# Editing a nanobody against a leaf beetle palmitoyl-protein hydrolase

The starting design is a 120-residue nanobody that rests its three CDR loops and part of its framework against a palmitoyl-protein hydrolase from Chrysomelidae.

Target sequence: MAMEALHLVKQTGKACTGSVIFLHGSGDTGQGFLNWVKFLMGSDFGLPHINFYFPTAPLRPYTPLGGSTSNVWFDRYNITPDVPEHIQTLEAIGQEMKGLIGKVADSGVPLNRIVIGGFSMGGALALHTAYRFSPGLAGAFALSSFLNNNSVLYSNVKTRDTPLYMCHGDRDTLVPISWGQNTFQDLTKLGIKGEFTPIKNTLHEIKQKEIEDLFRWIEKVLPPVENK

Starting nanobody: EVQLVESGGGVVQPGGSLRLSCAASGFTFIPNFVYWYRQAAGIERELIASIDIEGETEYVDSVKGRFTISRDNSENTMYLQMNSLRAEDTGLYYCAASVYVLALVLVRYWGQGTLVTVSS

This is the structural model for those sequences.
Amino acid sequence: MAMEALHLVKQTGKACTGSVIFLHGSGDTGQGFLNWVKFLMGSDFGLPHINFYFPTAPLRPYTPLGGSTSNVWFDRYNITPDVPEHIQTLEAIGQEMKGLIGKVADSGVPLNRIVIGGFSMGGALALHTAYRFSPGLAGAFALSSFLNNNSVLYSNVKTRDTPLYMCHGDRDTLVPISWGQNTFQDLTKLGIKGEFTPIKNTLHEIKQKEIEDLFRWIEKVLPPVENK
Amino acid sequence: EVQLVESGGGVVQPGGSLRLSCAASGFTFIPNFVYWYRQAAGIERELIASIDIEGETEYVDSVKGRFTISRDNSENTMYLQMNSLRAEDTGLYYCAASVYVLALVLVRYWGQGTLVTVSS
């Protein structure tokens, strides 16, 4: 299954020297998620030197929906950490992510000036992408996300050098914060450096302060550089 | 089949108030989030307010203190109370809902909109 259309938010200044790929959660779309981020940041979000990309996951049969189709990055046998990953769809979307990152890099930014991240399932894919499928990225972030206990990431890590940012609502009843905390701990045990921020009084959602803090972190890992 | 239908739009003078309603039918789940968007002529639709299933609200700065989003889960109805209206609040107002159905799949629903005109 191929990814659907890609939504772009262009840099506000003269030239693009960095890019962010921002992956939506299960059942959303790139446009829907872009509208959500615009709301949280106000309608004029953007950075002088950074392009933001909001891809849409392909429509695929989703086992937790009884096989009904949805915009999901990969299939799962169940939505819990204690089951196997659905390797076939995970590896298939991983190849699509390598292709997307290649296209973004061809637009004029090097691999080490690309950040990938996402919300929920999108965050899980971002972690697999940054640490397995496309090593050498500038940073990775995951919002209210988890990896399965026996994730293939943990035995197939390709880099430990990409900085990690994770945050998670502390009242999340759909994806308990402990699943995100355990994921962060397991990644840091592999030698990955990063931070994990609990978001107070927050369900399975993104708060305004949370997204503002994320964008400050993005600027830290993608600081302005001089044009040539 | 899920439908969202807005009502309560109309013409009002600056400084006036309106209350918009959004009636939902066909929902089998309580929406996790309810939203109000607005679209002025020649401008992209913007998300201006949200309320979650527990009643927590968020607003864009241009409406904070003037607009209040609320929901009545027992009536499947959502509201936007708009006070101290200004000419720049003129536009088409849409309600929307997000539902996490089985397996945390996000489904969004949109209404057709109701027109608010603020003019003297």
């Amino acid at each position: 299954m191929a990814m659907e259309a890609l939504h772009l938010v262009k840099q506000t200044g003269k030239a693009c020297t960095g890019s962010v790929i921002f992956l939506h959660g299960s059942g959303d779309t790139g446009q829907g998620f872009l509208n959500w981020v615009k709301f949280l940041m106000g309608s004029d979000f953007g950075l002088p030197h950074i392009n933001f990309y909001f891809p849409t996951a392909p429509l695929r049969p989703y086992t937790p929906l009884g096989g009904s189709t949805s915009n999901v990055w990969f299939d799962r046998y169940n939505i819990t950490p204690d089951v196997p990953e659905h390797i076939q769809t995970l590896e298939a979307i991983g190849q699509e992510m390598k292709g997307l990152i290649g296209k973004v890099a061809d637009s004029g930014v090097p691999l080490n000036r690309i950040v990938i991240g996402g919300f929920s399932m999108g965050g899980a894919l971002a972690l697999h992408t940054a640490y397995r499928f496309s090593p050498g990225l500038a940073g990775a972030f995951a919002l209210s996300s988890f990896l399965n206990n026996n994730s293939v990431l943990y035995s197939n890590v390709k880099t430990r050098d990409t900085p990690l940012y994770m945050c998670h609502g502390d009242r999340d009843t759909l994806v308990p914060i402990s699943w995100g905390q355990n994921t962060f701990q397991d990644l840091t045990k592999l030698g990955i450096k990063g931070e994990f921020t609990p978001i107070k009084n927050t369900l399975h959602e993104i708060k305004q302060k949370e997204i503002e803090d994320l964008f400050r972190w993005i600027e830290k890992v993608l600081p302005p550089v001089e044009n040539k | 089949e899920v439908q969202l239908v807005e009502s309560g739009g109309g013409v009002v003078q600056p400084g006036g108030s309106l209350r918009l309603s959004c009636a939902a039918s066909g929902f089998t789940f309580i929406p996790n989030f309810v939203y109000w968007y607005r679209q002025a002529a020649g401008i992209e639709r913007e998300l201006i307010a949200s309320i979650d299933i527990e009643g927590e609200t968020e607003y864009v700065d241009s409406v904070k203190g003037r607009f209040t989003i609320s929901r009545d889960n027992s009536e499947n109805t959502m509201y936007l109370q708009m006070n101290s209206l200004r000419a720049e609040d003129t536009g088409l107002y849409y309600c929307a809902a997000s539902v996490y159905v089985l397996a945390l799949v996000l489904v969004r629903y949109w209404g057709q909109g109701t027109l608010v005109t603020v003019s003297s």

Numbering is sequential along each chain, not by an antibody scheme. The binder's L47 lies against target W36 and F39, and its E58 and V60 also meet F39. Binder F33 rests on target E205, while binder D52 puts a like charge near that same glutamate. Binder E54 pairs with target R171 and touches L203, and binder Y100 leans on target L174. Salt bridges also join binder E44 and R108 to target K38 and D28, respectively.

All structures and binding changes here come from a model's predictions, not from measurements.

## 1. What does A103P+L106M do?

The pair is computed to be unfavorable. In the starting CDR3, A103 grazes target I79 and L106 grazes target G27. The edited nanobody has no reliable pose, so its contacts cannot explain the loss.

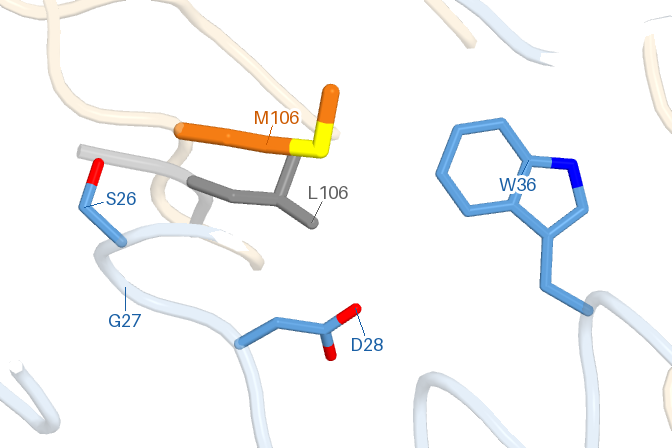
L106M is shown near target S26, G27, D28 and W36, with the old side chain gray, the new one orange and target residues blue. Only one of the repeated predictions is pictured each time, with dashes for its possible hydrogen bonds; only those that persist from model to model count as bonds in the text.

## 2. How does Y35L+Y100L fare?

Against the start, it is computed to be unfavorable. Y35 in CDR1 has no consistent partner, whereas Y100 in CDR3 rests on target L174. Losing that ring may cost packing, but the new placement is uncertain and either edit could be responsible.

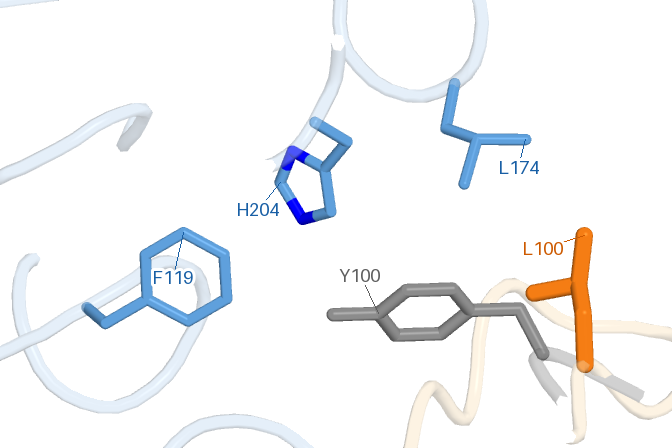
Y100L is shown with target F119, L174 and H204.

## 3. What comes of V34L+E58D+A103P?

This design is computed to be strongly unfavorable. Beforehand, V34 in CDR1 makes no lasting contact, E58 in CDR2 lies on target F39, and A103 brushes target I79. A shorter aspartate might reach F39 less well, though without a dependable pose that remains a guess.

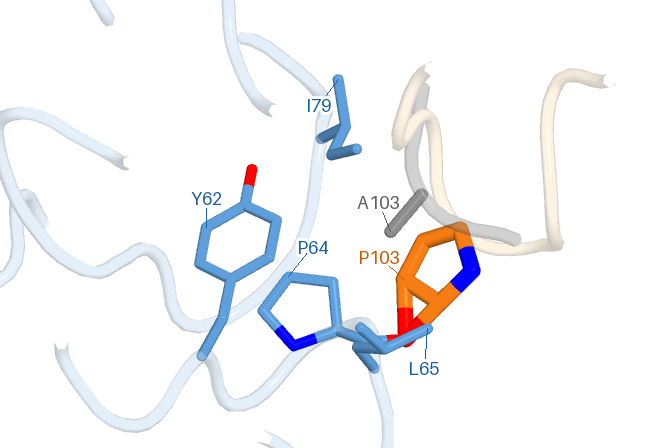
A103P appears beside target Y62, P64, L65 and I79.

## 4. What happens with D52R+A103E+V105I?

Relative to the start, the combination is computed to be highly unfavorable. It reverses the CDR2 charge near target E205, adds an acid where A103 skims target I79, and enlarges V105, which lightly meets target S26 and G27. Charge beside a nonpolar residue could be costly, but no trustworthy pose shows which edit matters.

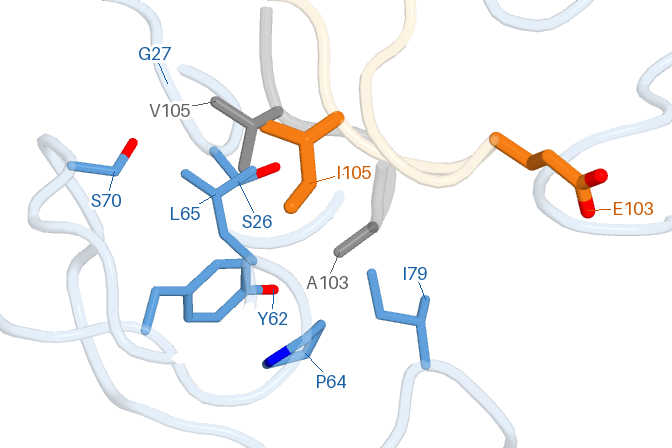
V105I and A103E are shown among target S26, G27, Y62, P64, L65 and I79.

## 5. What is the effect of F33S+S50G?

The effect is computed to be unfavorable. The edits remove the CDR1 ring lying on target E205 and a small CDR2 side chain at the edge of target F39. Lost contact surface is a plausible cause, although the model cannot place this design with confidence.

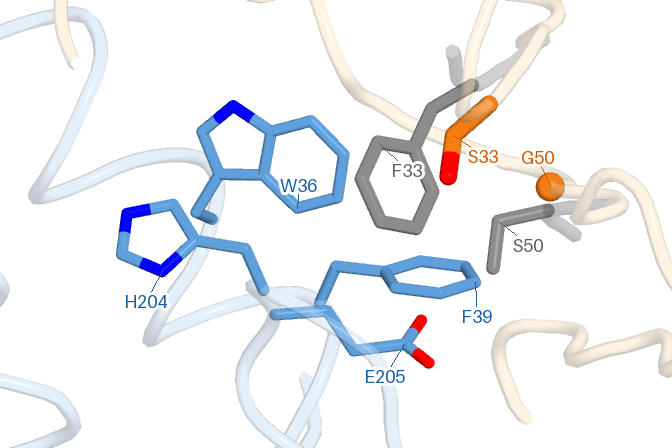
F33S and S50G are drawn with target W36, F39, H204 and E205.

## 6. Where does E54W+V105T lead?

It is computed to be strongly unfavorable, leaving the start as the running best. Tryptophan cannot keep the salt bridge from binder E54 to target R171, and threonine makes position 105 more polar near target S26 and G27. Either could hurt, and the resulting pose is too uncertain to decide.

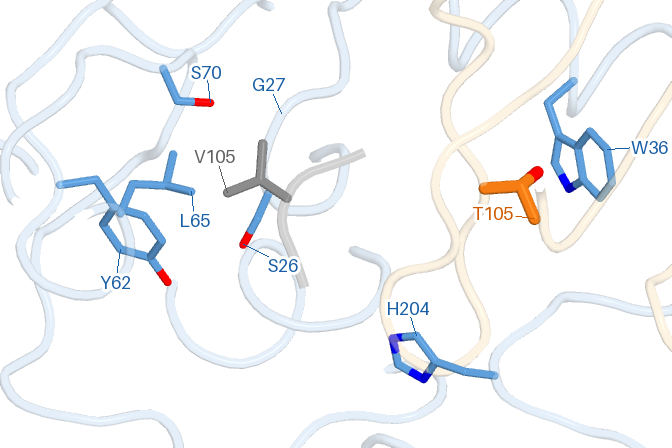
V105T, laid onto the earlier design's pose, is shown near target S26, G27, Y62 and L65.

## 7. How does F33R+D52N compare?

This pair is computed to be strongly favorable and becomes the running best. Where F33 only rested on target E205, R33 forms a salt bridge with it and lies against target W36. N52 replaces a like charge near E205 with a hydrogen bond to it. Better charge matching probably helps, though the edits are not separated here.

The pose also shifts. Binder S50 reaches target W36, and binder E56 pairs with target K207 while coming close to the like charge of E205.

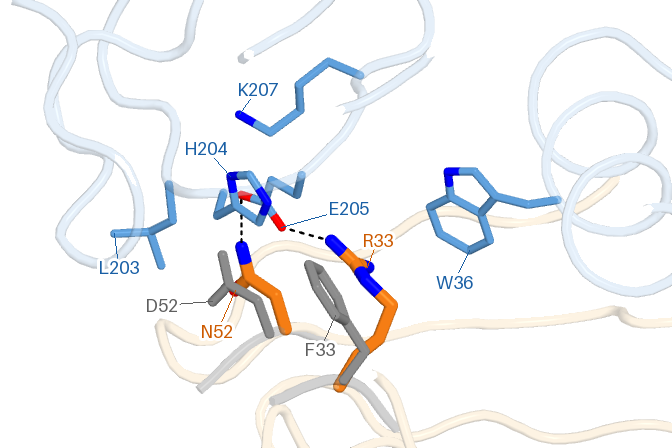
F33R and D52N are shown with target W36, L203, H204, E205 and K207.

## 8. What does Y35F+S50T change?

Compared with design 7, it is computed to be unfavorable. Binder position 35 touches target W36 before and after, and position 50 keeps both W36 and F39. The contacts do not explain why removing a hydroxyl and adding a methyl should hurt.

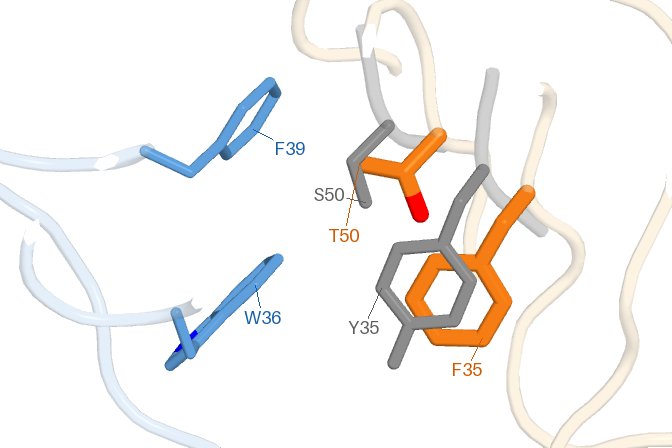
S50T and Y35F appear with target W36 and F39.

## 9. What follows from R33F+A103P?

The result is computed to be about neutral, so design 7 stays. F33 gives up the salt bridge but still lies against target W36 and E205. P103 meets target P64 and I79 just as alanine does, and binder L104 gains contact with target V175. This suggests that the arginine is dispensable when N52 is present, unless proline offsets its loss.

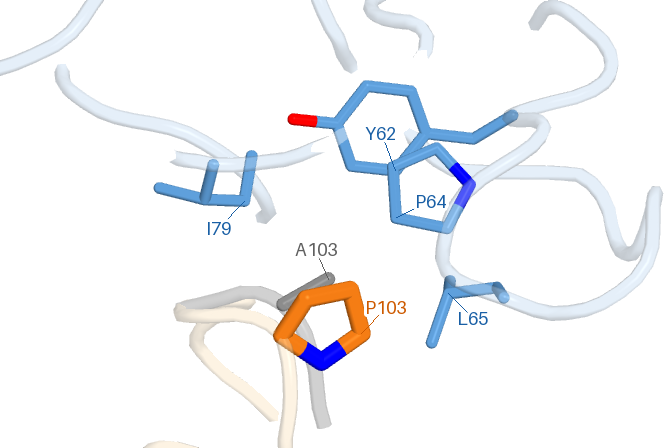
A103P is drawn with target Y62, P64, L65 and I79.

## 10. How does R33Y+I53E turn out?

It is computed to be highly unfavorable. Y33 retains target W36 and trades the salt bridge with E205 for packing and a hydrogen bond. In CDR2, I53 only brushes target L203, whereas E53 presses against it. A carboxylate against leucine, next to the binder's acidic E54, is a plausible liability, but tyrosine may share the blame.

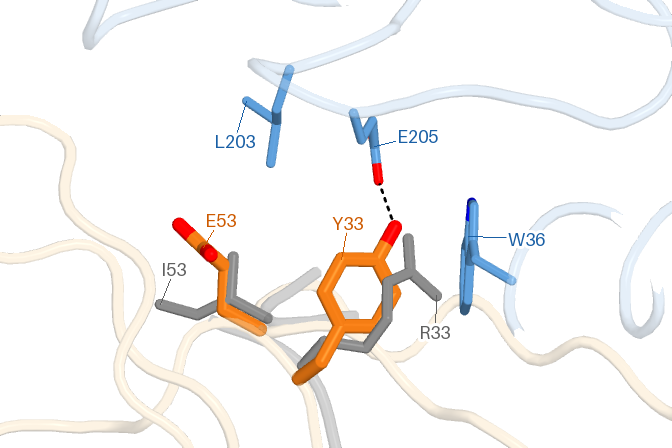
R33Y and I53E are shown beside target W36, L203 and E205.

## 11. What about R33F+L104G?

Binding is computed to be essentially unchanged, and design 7 is kept. F33 rests on target E205 without arginine's salt bridge or W36 contact. L104 sits against target I79 and L174, while glycine merely skims S26 and L174. The contacts do not explain why these losses are tolerated. Another neutral result with F33 restored hints that D52N supplies much of design 7's gain.

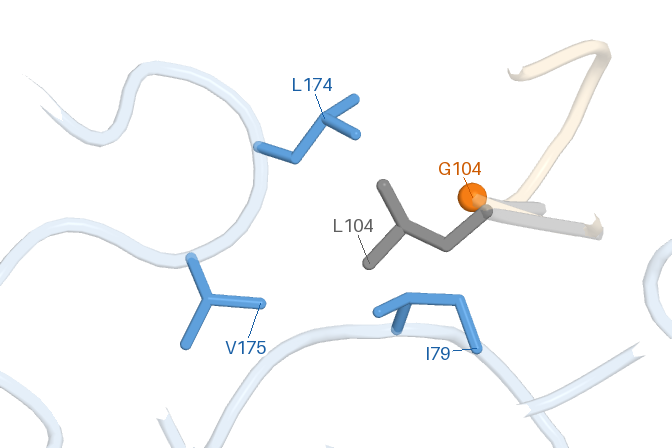
L104G is shown with target I79, L174 and V175.

## 12. What results from Y100T+V105H?

These CDR3 edits are computed to be strongly unfavorable. Y100 lies on target L174 and H204, but threonine finds no stable partner. Position 105 leaves target Y62 and L65 for W36 as the pose moves. Binder L104 loses target I79 and L174, and binder L106 loses its backbone hydrogen bond to target S26. The ring and the valine may together hold this loop in place.

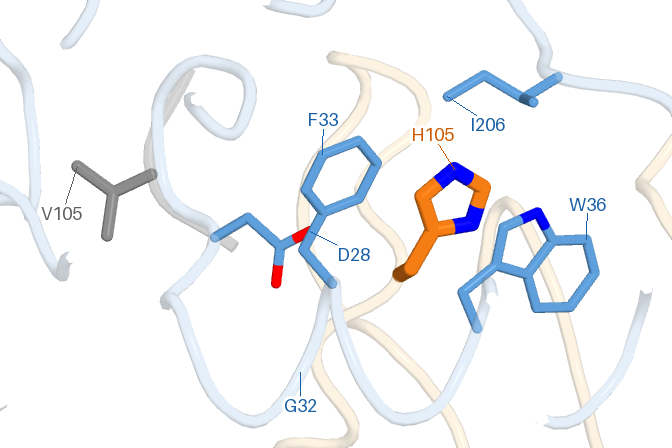
V105H, with the old binder laid onto the new pose, is shown near the target's D28, G32, F33, W36 and I206.

## 13. How does E58K+V107L perform?

It is computed to be favorable and replaces design 7 as the running best. Like glutamate, K58 rests on target F39, but it also reaches L40 and hydrogen-bonds to Q208. Lysine's long carbon chain and polar tip seem suited to this mixed surface. Binder A103 also gains target L65. Position 107 has no regular contact before or after, though an indirect contribution is possible.

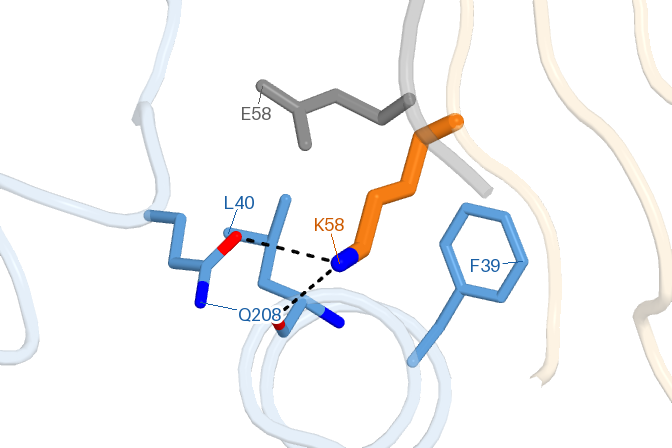
E58K appears beside target F39, L40 and Q208.

## 14. What does N32D+S98T+L102E bring?

Added to design 13, these edits are computed to be favorable and are kept. Position 32 in CDR1 and positions 98 and 102 in CDR3 make no persistent target contact in either form, so contacts do not explain the gain. Loop shape or overall charge might contribute.

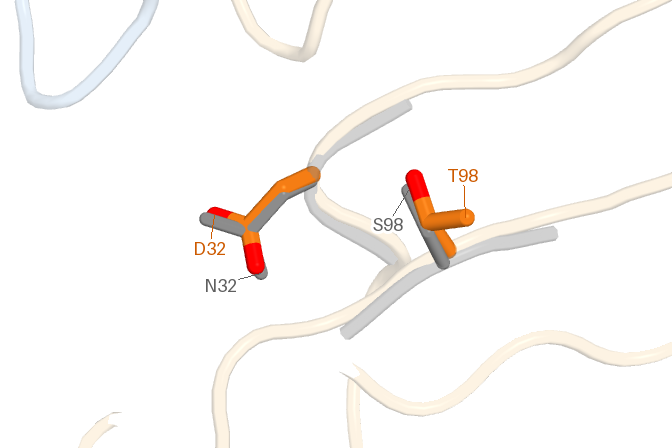
N32D and S98T are shown with no target residue close enough to draw.

## Which design comes out best?

Design 14 does, carrying N32D+F33R+D52N+E58K+S98T+L102E+V107L. It is computed to be far more favorable than the start, with a confidently predicted interface.

Final nanobody: EVQLVESGGGVVQPGGSLRLSCAASGFTFIPDRVYWYRQAAGIERELIASINIEGETKYVDSVKGRFTISRDNSENTMYLQMNSLRAEDTGLYYCAATVYVEALVLLRYWGQGTLVTVSS

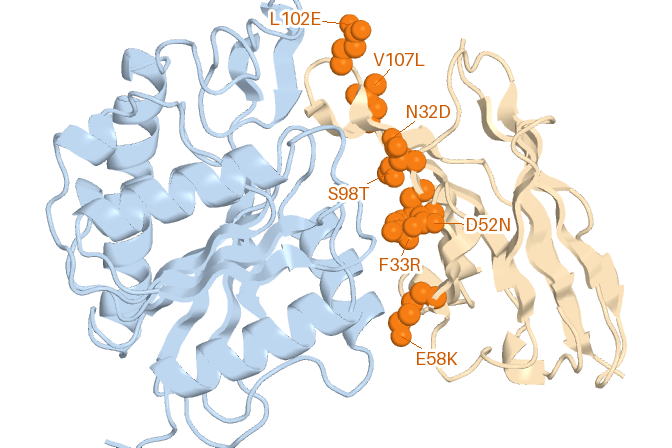
The whole final complex shows the target in pale blue, the binder in pale orange and the side chains that differ from the start as orange spheres.

## What does this target want from a binder?

Around target E205, the predictions favor a neutral hydrogen-bonding residue such as N52, with arginine or possibly phenylalanine at binder position 33. The binder's acidic E54 and E56 pair with target R171 and K207.

The target's aromatic W36 and F39 form a patch covered by binder Y35, L47, S50 and V60. Binder K58, long and polar-tipped, extends that cover to target L40 and Q208.

In CDR3, the favored arrangement has aromatic Y100 on target L174 and H204, with small nonpolar A103 and V105 against the target's Y62, P64 and L65 patch. The backbone of binder L106 bonds to target S26, while the side chain of binder L104 appears less important.

The predictions argue against acids at binder positions 52 and 53, losing E54's charge or Y100's ring, and making V105 polar. Even the conservative Y35F+S50T is disfavored. Each caution rests on combined edits, so the role of any single residue remains an inference.